Swapping side chains on a nanobody against an alpha/beta hydrolase

The target is an alpha/beta hydrolase family protein from Methylobacteriaceae, possibly just one domain of it: MRHELAGQRARLPPTLILHGASDRIVPISHAHAIERLLREQGTPYEIKIYEGQGHGLTGAAQFDAAARVARFLGQHLQQAPS

The starting binder is a 121-residue nanobody: QVQLQESGGGLVQPGGSLRLSCAASGRISSSDSMSWFRQAPGKEREFVAVAIRNLNETFYADSVQGRFTVSRDDAKNTVYLQMNSLKPEDTAVYYCAIFSWRHGVVVLLYWGQGTQVTVSS

This is the structural model for those sequences.
């Protein structure tokens, strides 16, 4: 592992969380549980919660999500996987 | 365990075209997507293009918009990058990568070894 020698176990890879605030299939608490795990491990992450969106993203949120995926991928290839 | 192999790189004059391919070996999920990145000498690796399966959408870096086209052949687990109107600043090693997007979570999973593209007069 290349982020932390003192961390003797594998880290989760960089992660982007994109979640609708009104998702009744996968509750928003799931997104926050993953966020907590990532912070606990010191893993780079980003999170965007879409107000007024459910399990599937639609309209402007869909396009915003695609743009965030593109930016996220570009940012985290600088930190080559271990 | 997935391995990615890029191909199609080479030397081309400004204004020319190249088509890159990236084939994934091993098992990948139907929710996995493939993307292209590049790294020029002495520069940081940068995003080029992505085909996002979950949205059935493509997205491009501003510097390549209108010149590059990403496409995929899901039956072959292969992504392509058609590069037209090439410029010297497109010179780089081009990499493909696989990411997953499930239940709102996007994770970078694998990337390949790279293929060299050189645009020179």

The site is largely hydrophobic. The binder's CDR3 loop makes backbone hydrogen bonds to a target strand at Leu16 and Leu18. Its CDR2, CDR3 and framework side chains cover the neighboring target helix, including Ala66, Val69, Ala70 and Leu73, and the tail from Leu77 to Pro81. Residues are numbered sequentially along each chain, not by an antibody scheme.

Every structure and outcome here is computed, and none comes from an assay. Each variant is built on and compared with the baseline, the best design so far. Swaps are always in the binder.

Variant 1. Leu108 to Pro, in CDR3, looks like an improvement in predicted binding. The leucine only grazes target Leu73, whereas the proline nestles against target Phe72, Leu73, His76 and Leu77. Its compact ring probably suits this patch and may also steady the loop. Elsewhere, binder Ala97, Val106 and Tyr110 each gain a contact, while Arg45, Leu55 and Phe59 each lose one. This variant becomes the baseline.

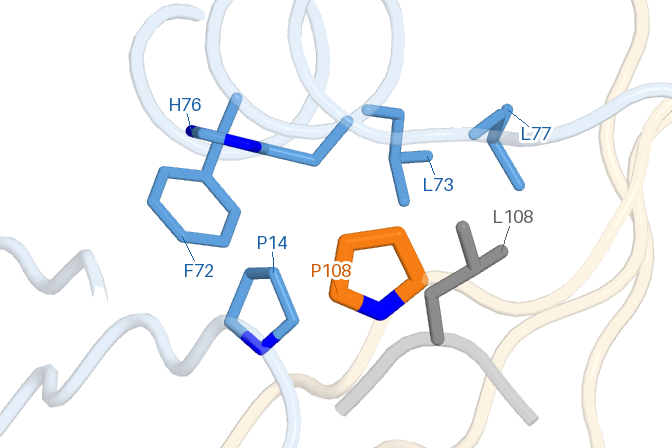
Leu108 to Pro beside target Phe72, Leu73, His76 and Leu77, with the old side chain gray, the new one orange and target residues blue. Only one of the repeated predictions is pictured each time, with dashes for its possible hydrogen bonds; the text counts only contacts that most of the models share.

Variant 2. With Phe59 to Tyr and Phe99 to Tyr, the binder is expected to hold the target far less tightly. In the baseline, these rings rest on the target helix, Phe59 on Ala66 and Phe99 on Val69 and Leu73. The variant has no reliable docked structure. Added hydroxyls may be costly against such nonpolar partners, though either swap could be responsible.

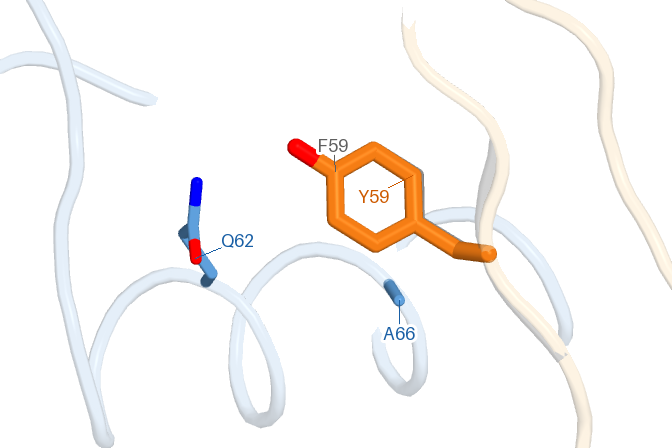
Phe59 to Tyr, laid onto the earlier design's pose, near target Gln62 and Ala66.

Variant 3. Bearing Val105 to Tyr and Pro108 to Tyr, the binder is predicted to bind much less strongly. Val105 only brushes target Thr15, Leu16 and Ile34, but Pro108 sits snugly at the helix end. No convincing complex forms. Two bulky rings may crowd CDR3, although their effects cannot be separated.

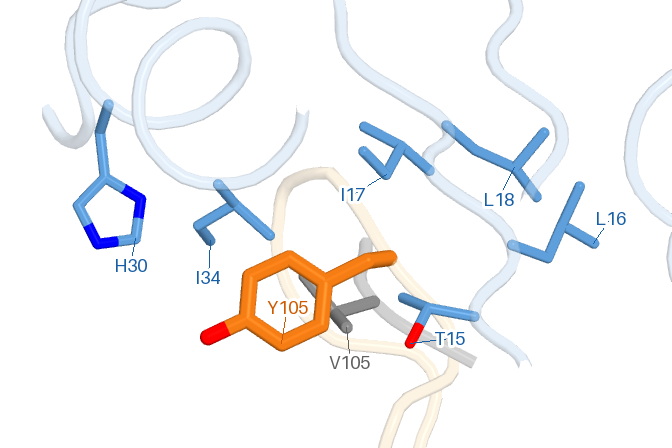
Val105 to Tyr near target Thr15, Leu16, Ile17 and Ile34.

Variant 4. After Val106 to Ile, the modelled binder engages the target far less readily. The valine makes a backbone hydrogen bond to target Leu16 and fits its side chain against Leu16 and Val69. Isoleucine is only one carbon larger, yet the binder can no longer be placed with confidence. This suggests very little spare room between strand and helix.

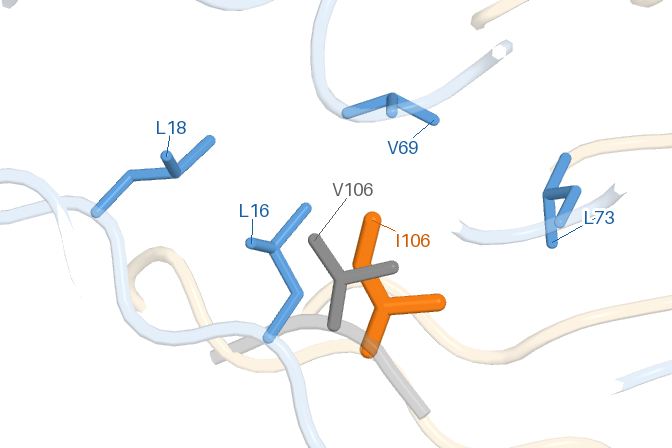
Val106 to Ile among target Leu16, Leu18, Val69 and Leu73.

Variant 5. Gly104 to Ile with Tyr110 to Leu looks like a long step backward in the prediction. In the baseline, Gly104 hydrogen-bonds to the backbone of target Leu18, and Tyr110 lies against the target's tail at Gln78, Ala80 and Pro81. The variant finds no settled position. A branched residue may strain the strand pairing, or leucine may cover the tail poorly.

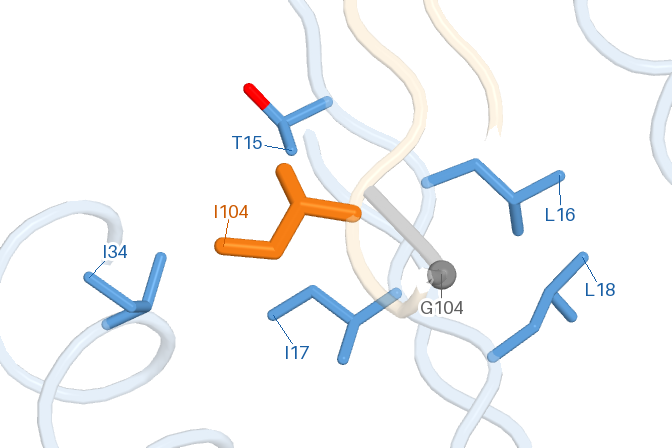
Gly104 to Ile near target Leu16, Ile17 and Leu18.

Variant 6. Together, Glu57 to Ile and Arg102 to Ile are predicted to tighten binding. The CDR2 glutamate hardly reaches target Gln62, while isoleucine leans against it. Position 102 makes no lasting contact before or after. Binder Leu55 regains Gln62 and Arg45 hydrogen-bonds to the backbone of target Leu77, though Pro108 and Tyr110 lose some packing. The new contact at 57 is a plausible cause, but the swaps come as a pair. Both join the baseline.

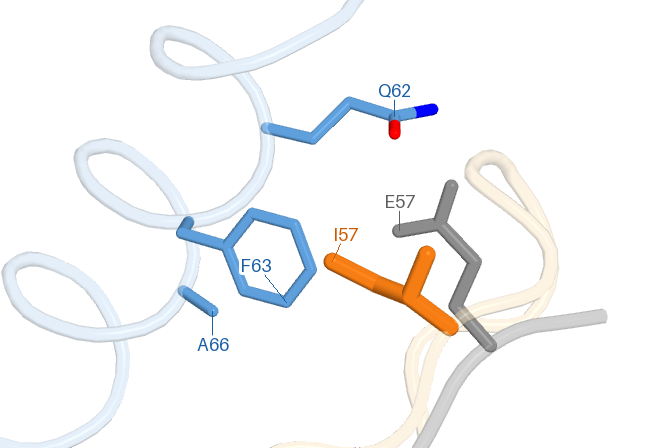
Glu57 to Ile, with the old binder laid onto the new pose, near target Gln62, Phe63 and Ala66.

Variant 7. Bearing Val106 to Ser, the binder has much weaker predicted binding. No trustworthy complex emerges. Serine could in principle keep the backbone bond to target Leu16, but it cannot replace valine's methyl groups against Leu16 and Val69. The position seems sensitive to polarity or lost bulk as well as to added bulk.

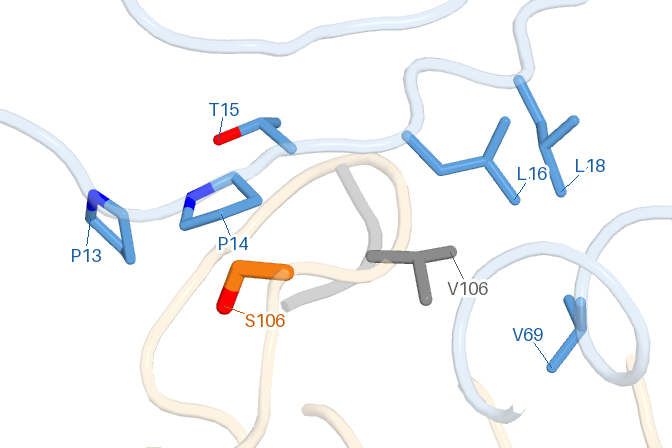
Val106 to Ser near target Leu16, Leu18 and Val69.

Variant 8. With Gly104 to Tyr and Val107 to Pro, the binder is expected to bind far less readily. The baseline pairs Gly104 with target Leu18 and rests Val107 on target Pro13, while the variant's placement is uncertain. Proline restricts the backbone and tyrosine demands space, so either could disturb this stretch of CDR3.

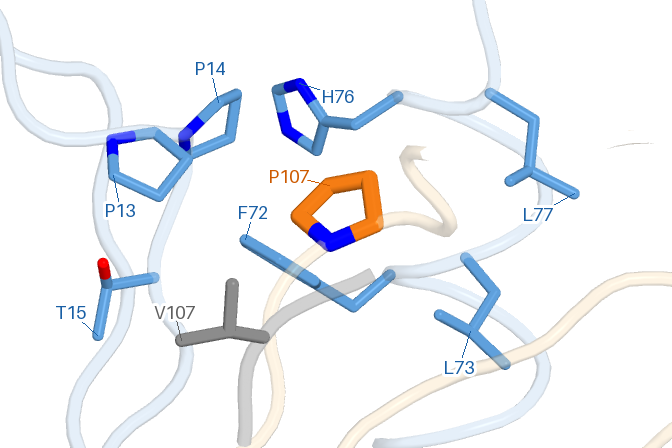
Val107 to Pro, laid onto the earlier design's pose, near target Pro13, Pro14 and Thr15.

Variant 9. Ile52 to His with Pro108 to Phe looks like a major setback in predicted binding. Ile52 normally touches target Ala66, and Pro108 touches target Leu77. The variant yields no dependable structure of the complex. One swap brings a polar ring to a nonpolar contact and the other replaces a compact residue with a large one, so the blame stays unassigned.

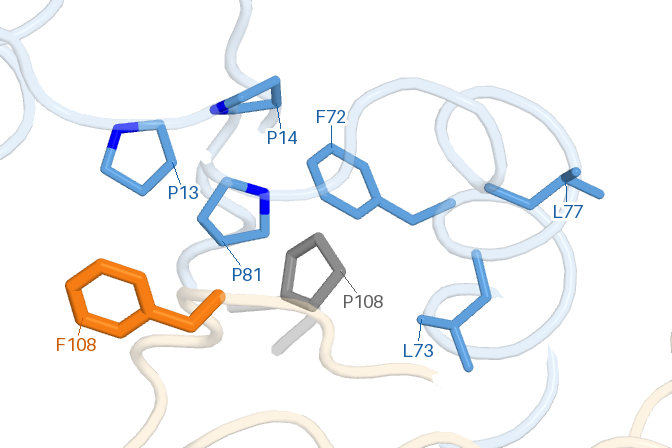
Pro108 to Phe near target Phe72, Leu73 and Leu77.

Variant 10. The combination of Phe99 to Val and Pro108 to Asn is predicted to bind far less tightly. It removes the aromatic ring covering target Val69 and Leu73 and puts a polar amide where proline meets Leu77. No clear binding position remains, perhaps because both swaps take hydrophobic surface away from the same region.

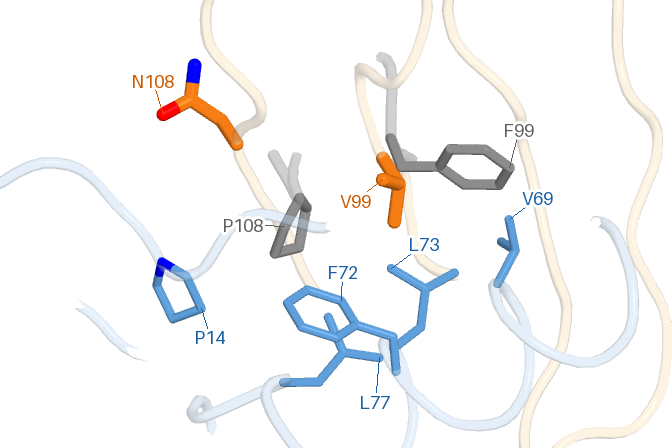
Pro108 to Asn and Phe99 to Val, laid onto the earlier design's pose, near target Val69, Leu73 and Leu77.

Variant 11. Carrying Gly104 to Arg and Val105 to Ser, the binder is modelled as binding much less strongly. Gly104 supplies the backbone bond to target Leu18, and Val105 skims target Thr15, Leu16 and Ile34. The variant does not dock convincingly. Arginine may be hard to accommodate, or losing the strand-favoring valine may loosen the pairing.

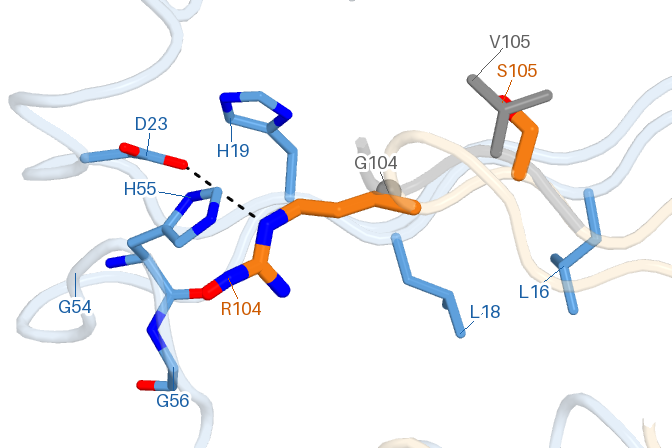
Gly104 to Arg and Val105 to Ser near target Leu16, Leu18, His19 and Asp23.

Variant 12. After Ile57 to Gly and Gly104 to Gln, the binder is predicted to bind less readily. Gln104 keeps the backbone bond to target Leu18, touches His19 and adds hydrogen bonds to Asp23 and His55, so pairing does not strictly require glycine. Gly57, however, gives up the contact with target Gln62, and binder Arg45 loses its bond to Leu77. These losses may outweigh the new bonds, but glutamine's own effect remains unknown.

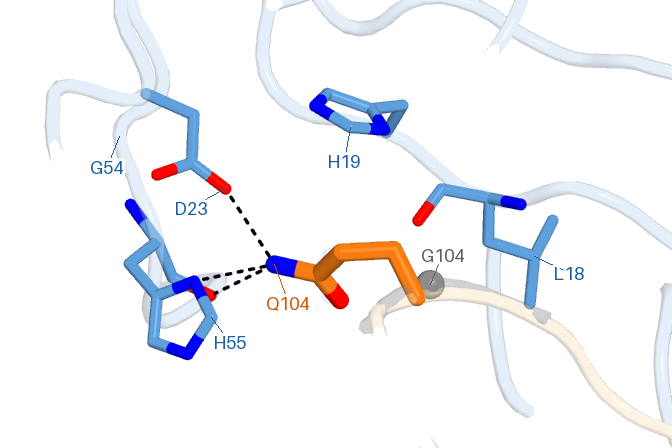
Gly104 to Gln near target Leu18, His19, Asp23 and His55.

Variant 13. Ile28 to Thr, in CDR1, looks like a gain in predicted binding. Neither residue makes steady contact with the target. Elsewhere, binder Pro108 recovers target Phe72, and Arg45 loses its bond to the backbone of target Leu77. The contacts do not explain the gain. Thr28 is carried into the baseline.

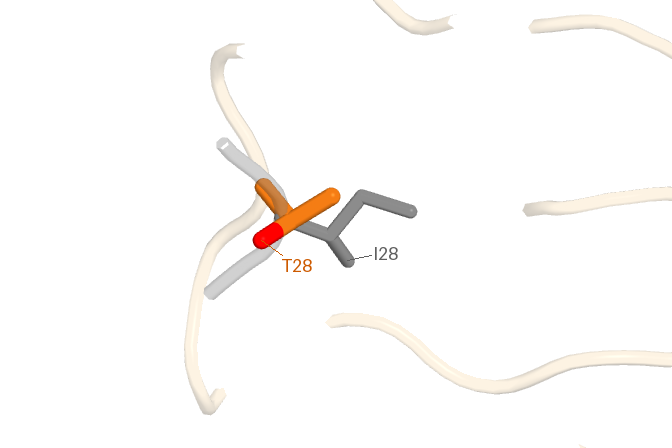
Ile28 to Thr, with no target residue close enough to be drawn.

Variant 14. On its own, Phe59 to Ile is expected to bind far less tightly. Phenylalanine lies across target Ala66 and Ala67, whereas isoleucine keeps Ala66 and trades Ala67 for Phe63. Alanines leave a shallow surface on a helix, which a flat ring probably covers better than a branched chain.

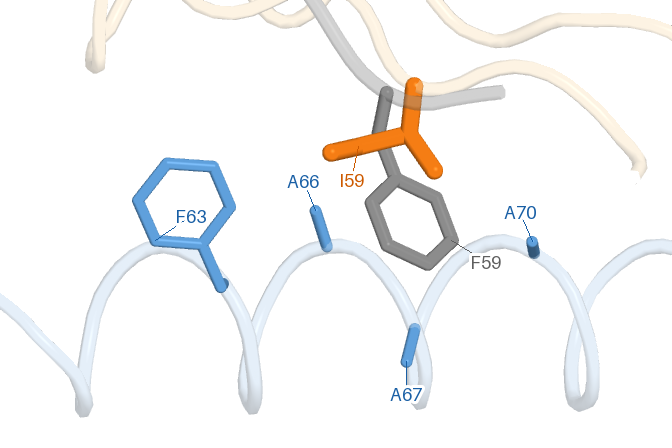
Phe59 to Ile near target Phe63, Ala66, Ala67 and Ala70.

Variant 15. Bearing Ile57 to Ser, the binder shows a large drop in predicted strength. Serine scarcely reaches target Gln62, against which isoleucine rests. This single swap shows that position 57 matters to the prediction, probably because a sizable nonpolar side chain can lie along the glutamine's carbon stem.

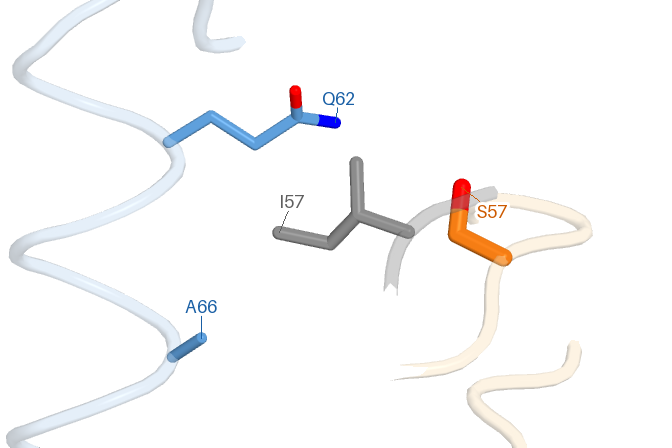
Ile57 to Ser near target Gln62 and Ala66.

Variant 16. With Phe59 to Trp, the modelled binder takes hold less readily. Tryptophan keeps target Ala66 and Ala67 and also reaches Phe63, so touching more is not enough. The setback is milder than with isoleucine, consistent with a site that prefers a flat ring of phenylalanine's size.

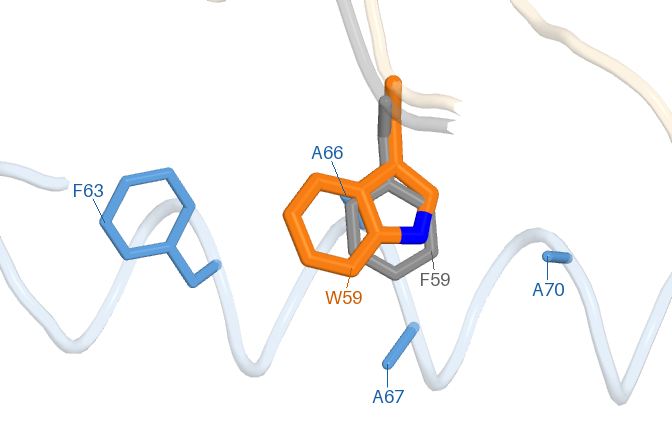
Phe59 to Trp near target Phe63, Ala66, Ala67 and Ala70.

Variant 17. Val106 to Asp looks like a big step backward in predicted binding. The swap brings a negative charge to the spot where valine meets target Leu16 and Val69, and no credible complex results. Alongside isoleucine and serine, it points to a hydrophobic niche closely matched to valine.

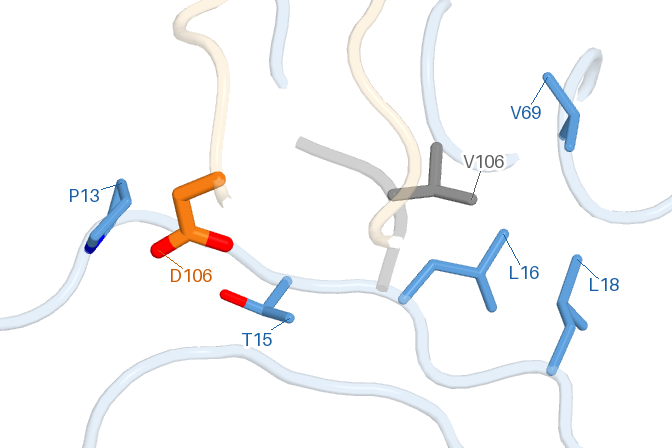
Val106 to Asp, laid onto the earlier design's pose, near target Leu16, Leu18 and Val69.

Variant 18. The Leu109 to Asn variant is predicted to bind far less tightly. Leucine makes only glancing contact with target Leu77 and Gln78, and asparagine is equally loose near Pro13 and Pro81. However, binder Val106 loses target Val69, and Pro108 loses Leu73 and Leu77. Leu109 may therefore work indirectly, by holding its CDR3 neighbors in place.

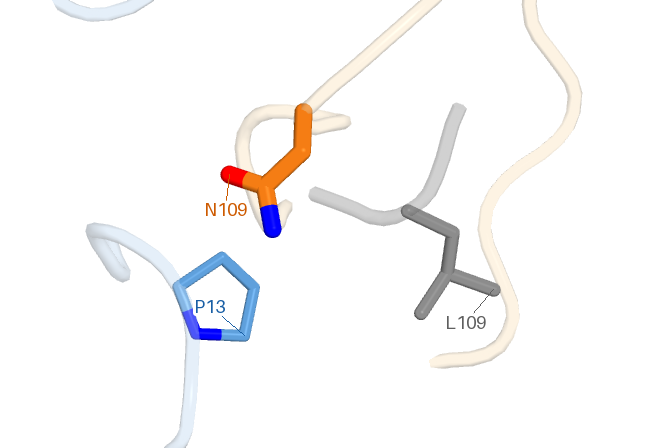
Leu109 to Asn, with the old binder laid onto the new pose, near target Pro13.

Variant 19. Bearing Pro108 to Lys, the binder is expected to bind much less strongly. Proline sits against target Phe72, Leu73, His76 and Leu77, while the lysine variant has no well-defined place on the target. A long, charged, flexible chain probably offers neither the ring's compact fit nor its backbone restraint.

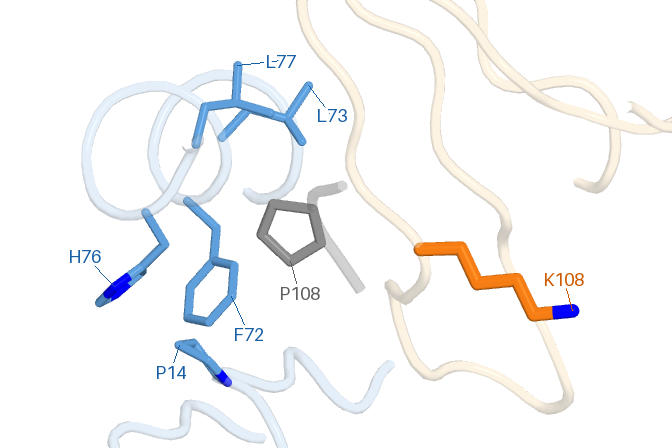
Pro108 to Lys, laid onto the earlier design's pose, near target Phe72, Leu73, His76 and Leu77.

The best design overall is variant 13, which carries Ile28 to Thr, Glu57 to Ile, Arg102 to Ile and Leu108 to Pro. It is predicted to bind far better than the start, with a confidently modelled interface.

Its sequence is: QVQLQESGGGLVQPGGSLRLSCAASGRTSSSDSMSWFRQAPGKEREFVAVAIRNLNITFYADSVQGRFTVSRDDAKNTVYLQMNSLKPEDTAVYYCAIFSWIHGVVVPLYWGQGTQVTVSS

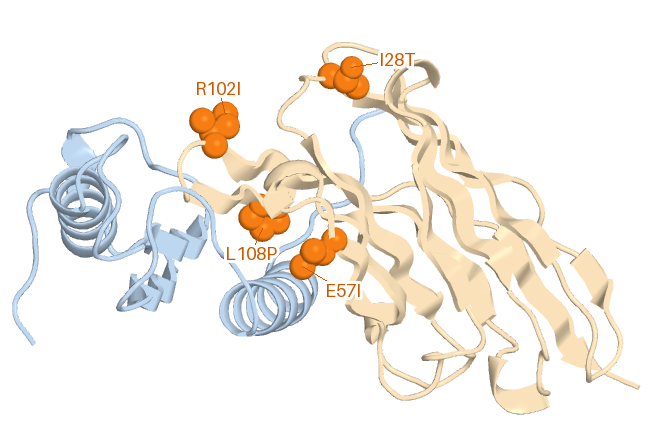
The whole final complex, with the target pale blue, the binder pale orange and the side chains that differ from the start as orange spheres.

For this target, the predictions favor a CDR3 that pairs with the exposed strand and presents closely fitted hydrophobic side chains to the helix. Binder positions 104 and 106 supply the backbone bonds to target Leu18 and Leu16. Valine is strongly preferred at 106, and proline is the best residue tried at 108, against target Phe72, Leu73, His76 and Leu77. Leucine at 109 appears to support both. In CDR2, the predictions favor isoleucine at 57 against target Gln62 and phenylalanine at 59 over target Ala66 and Ala67.

Binder Ile52, Phe99 and Trp101 also cover the helix, while Phe37, Tyr110 and Trp111 hold its end and the tail. Keeping these and Gly104 is the cautious choice, though none is tested by a single swap. The predictions argue against polar or charged replacements at 57, 106, 108 and 109, and against extra bulk at 59 and 106, where even a chemically similar residue weakens the modelled binding.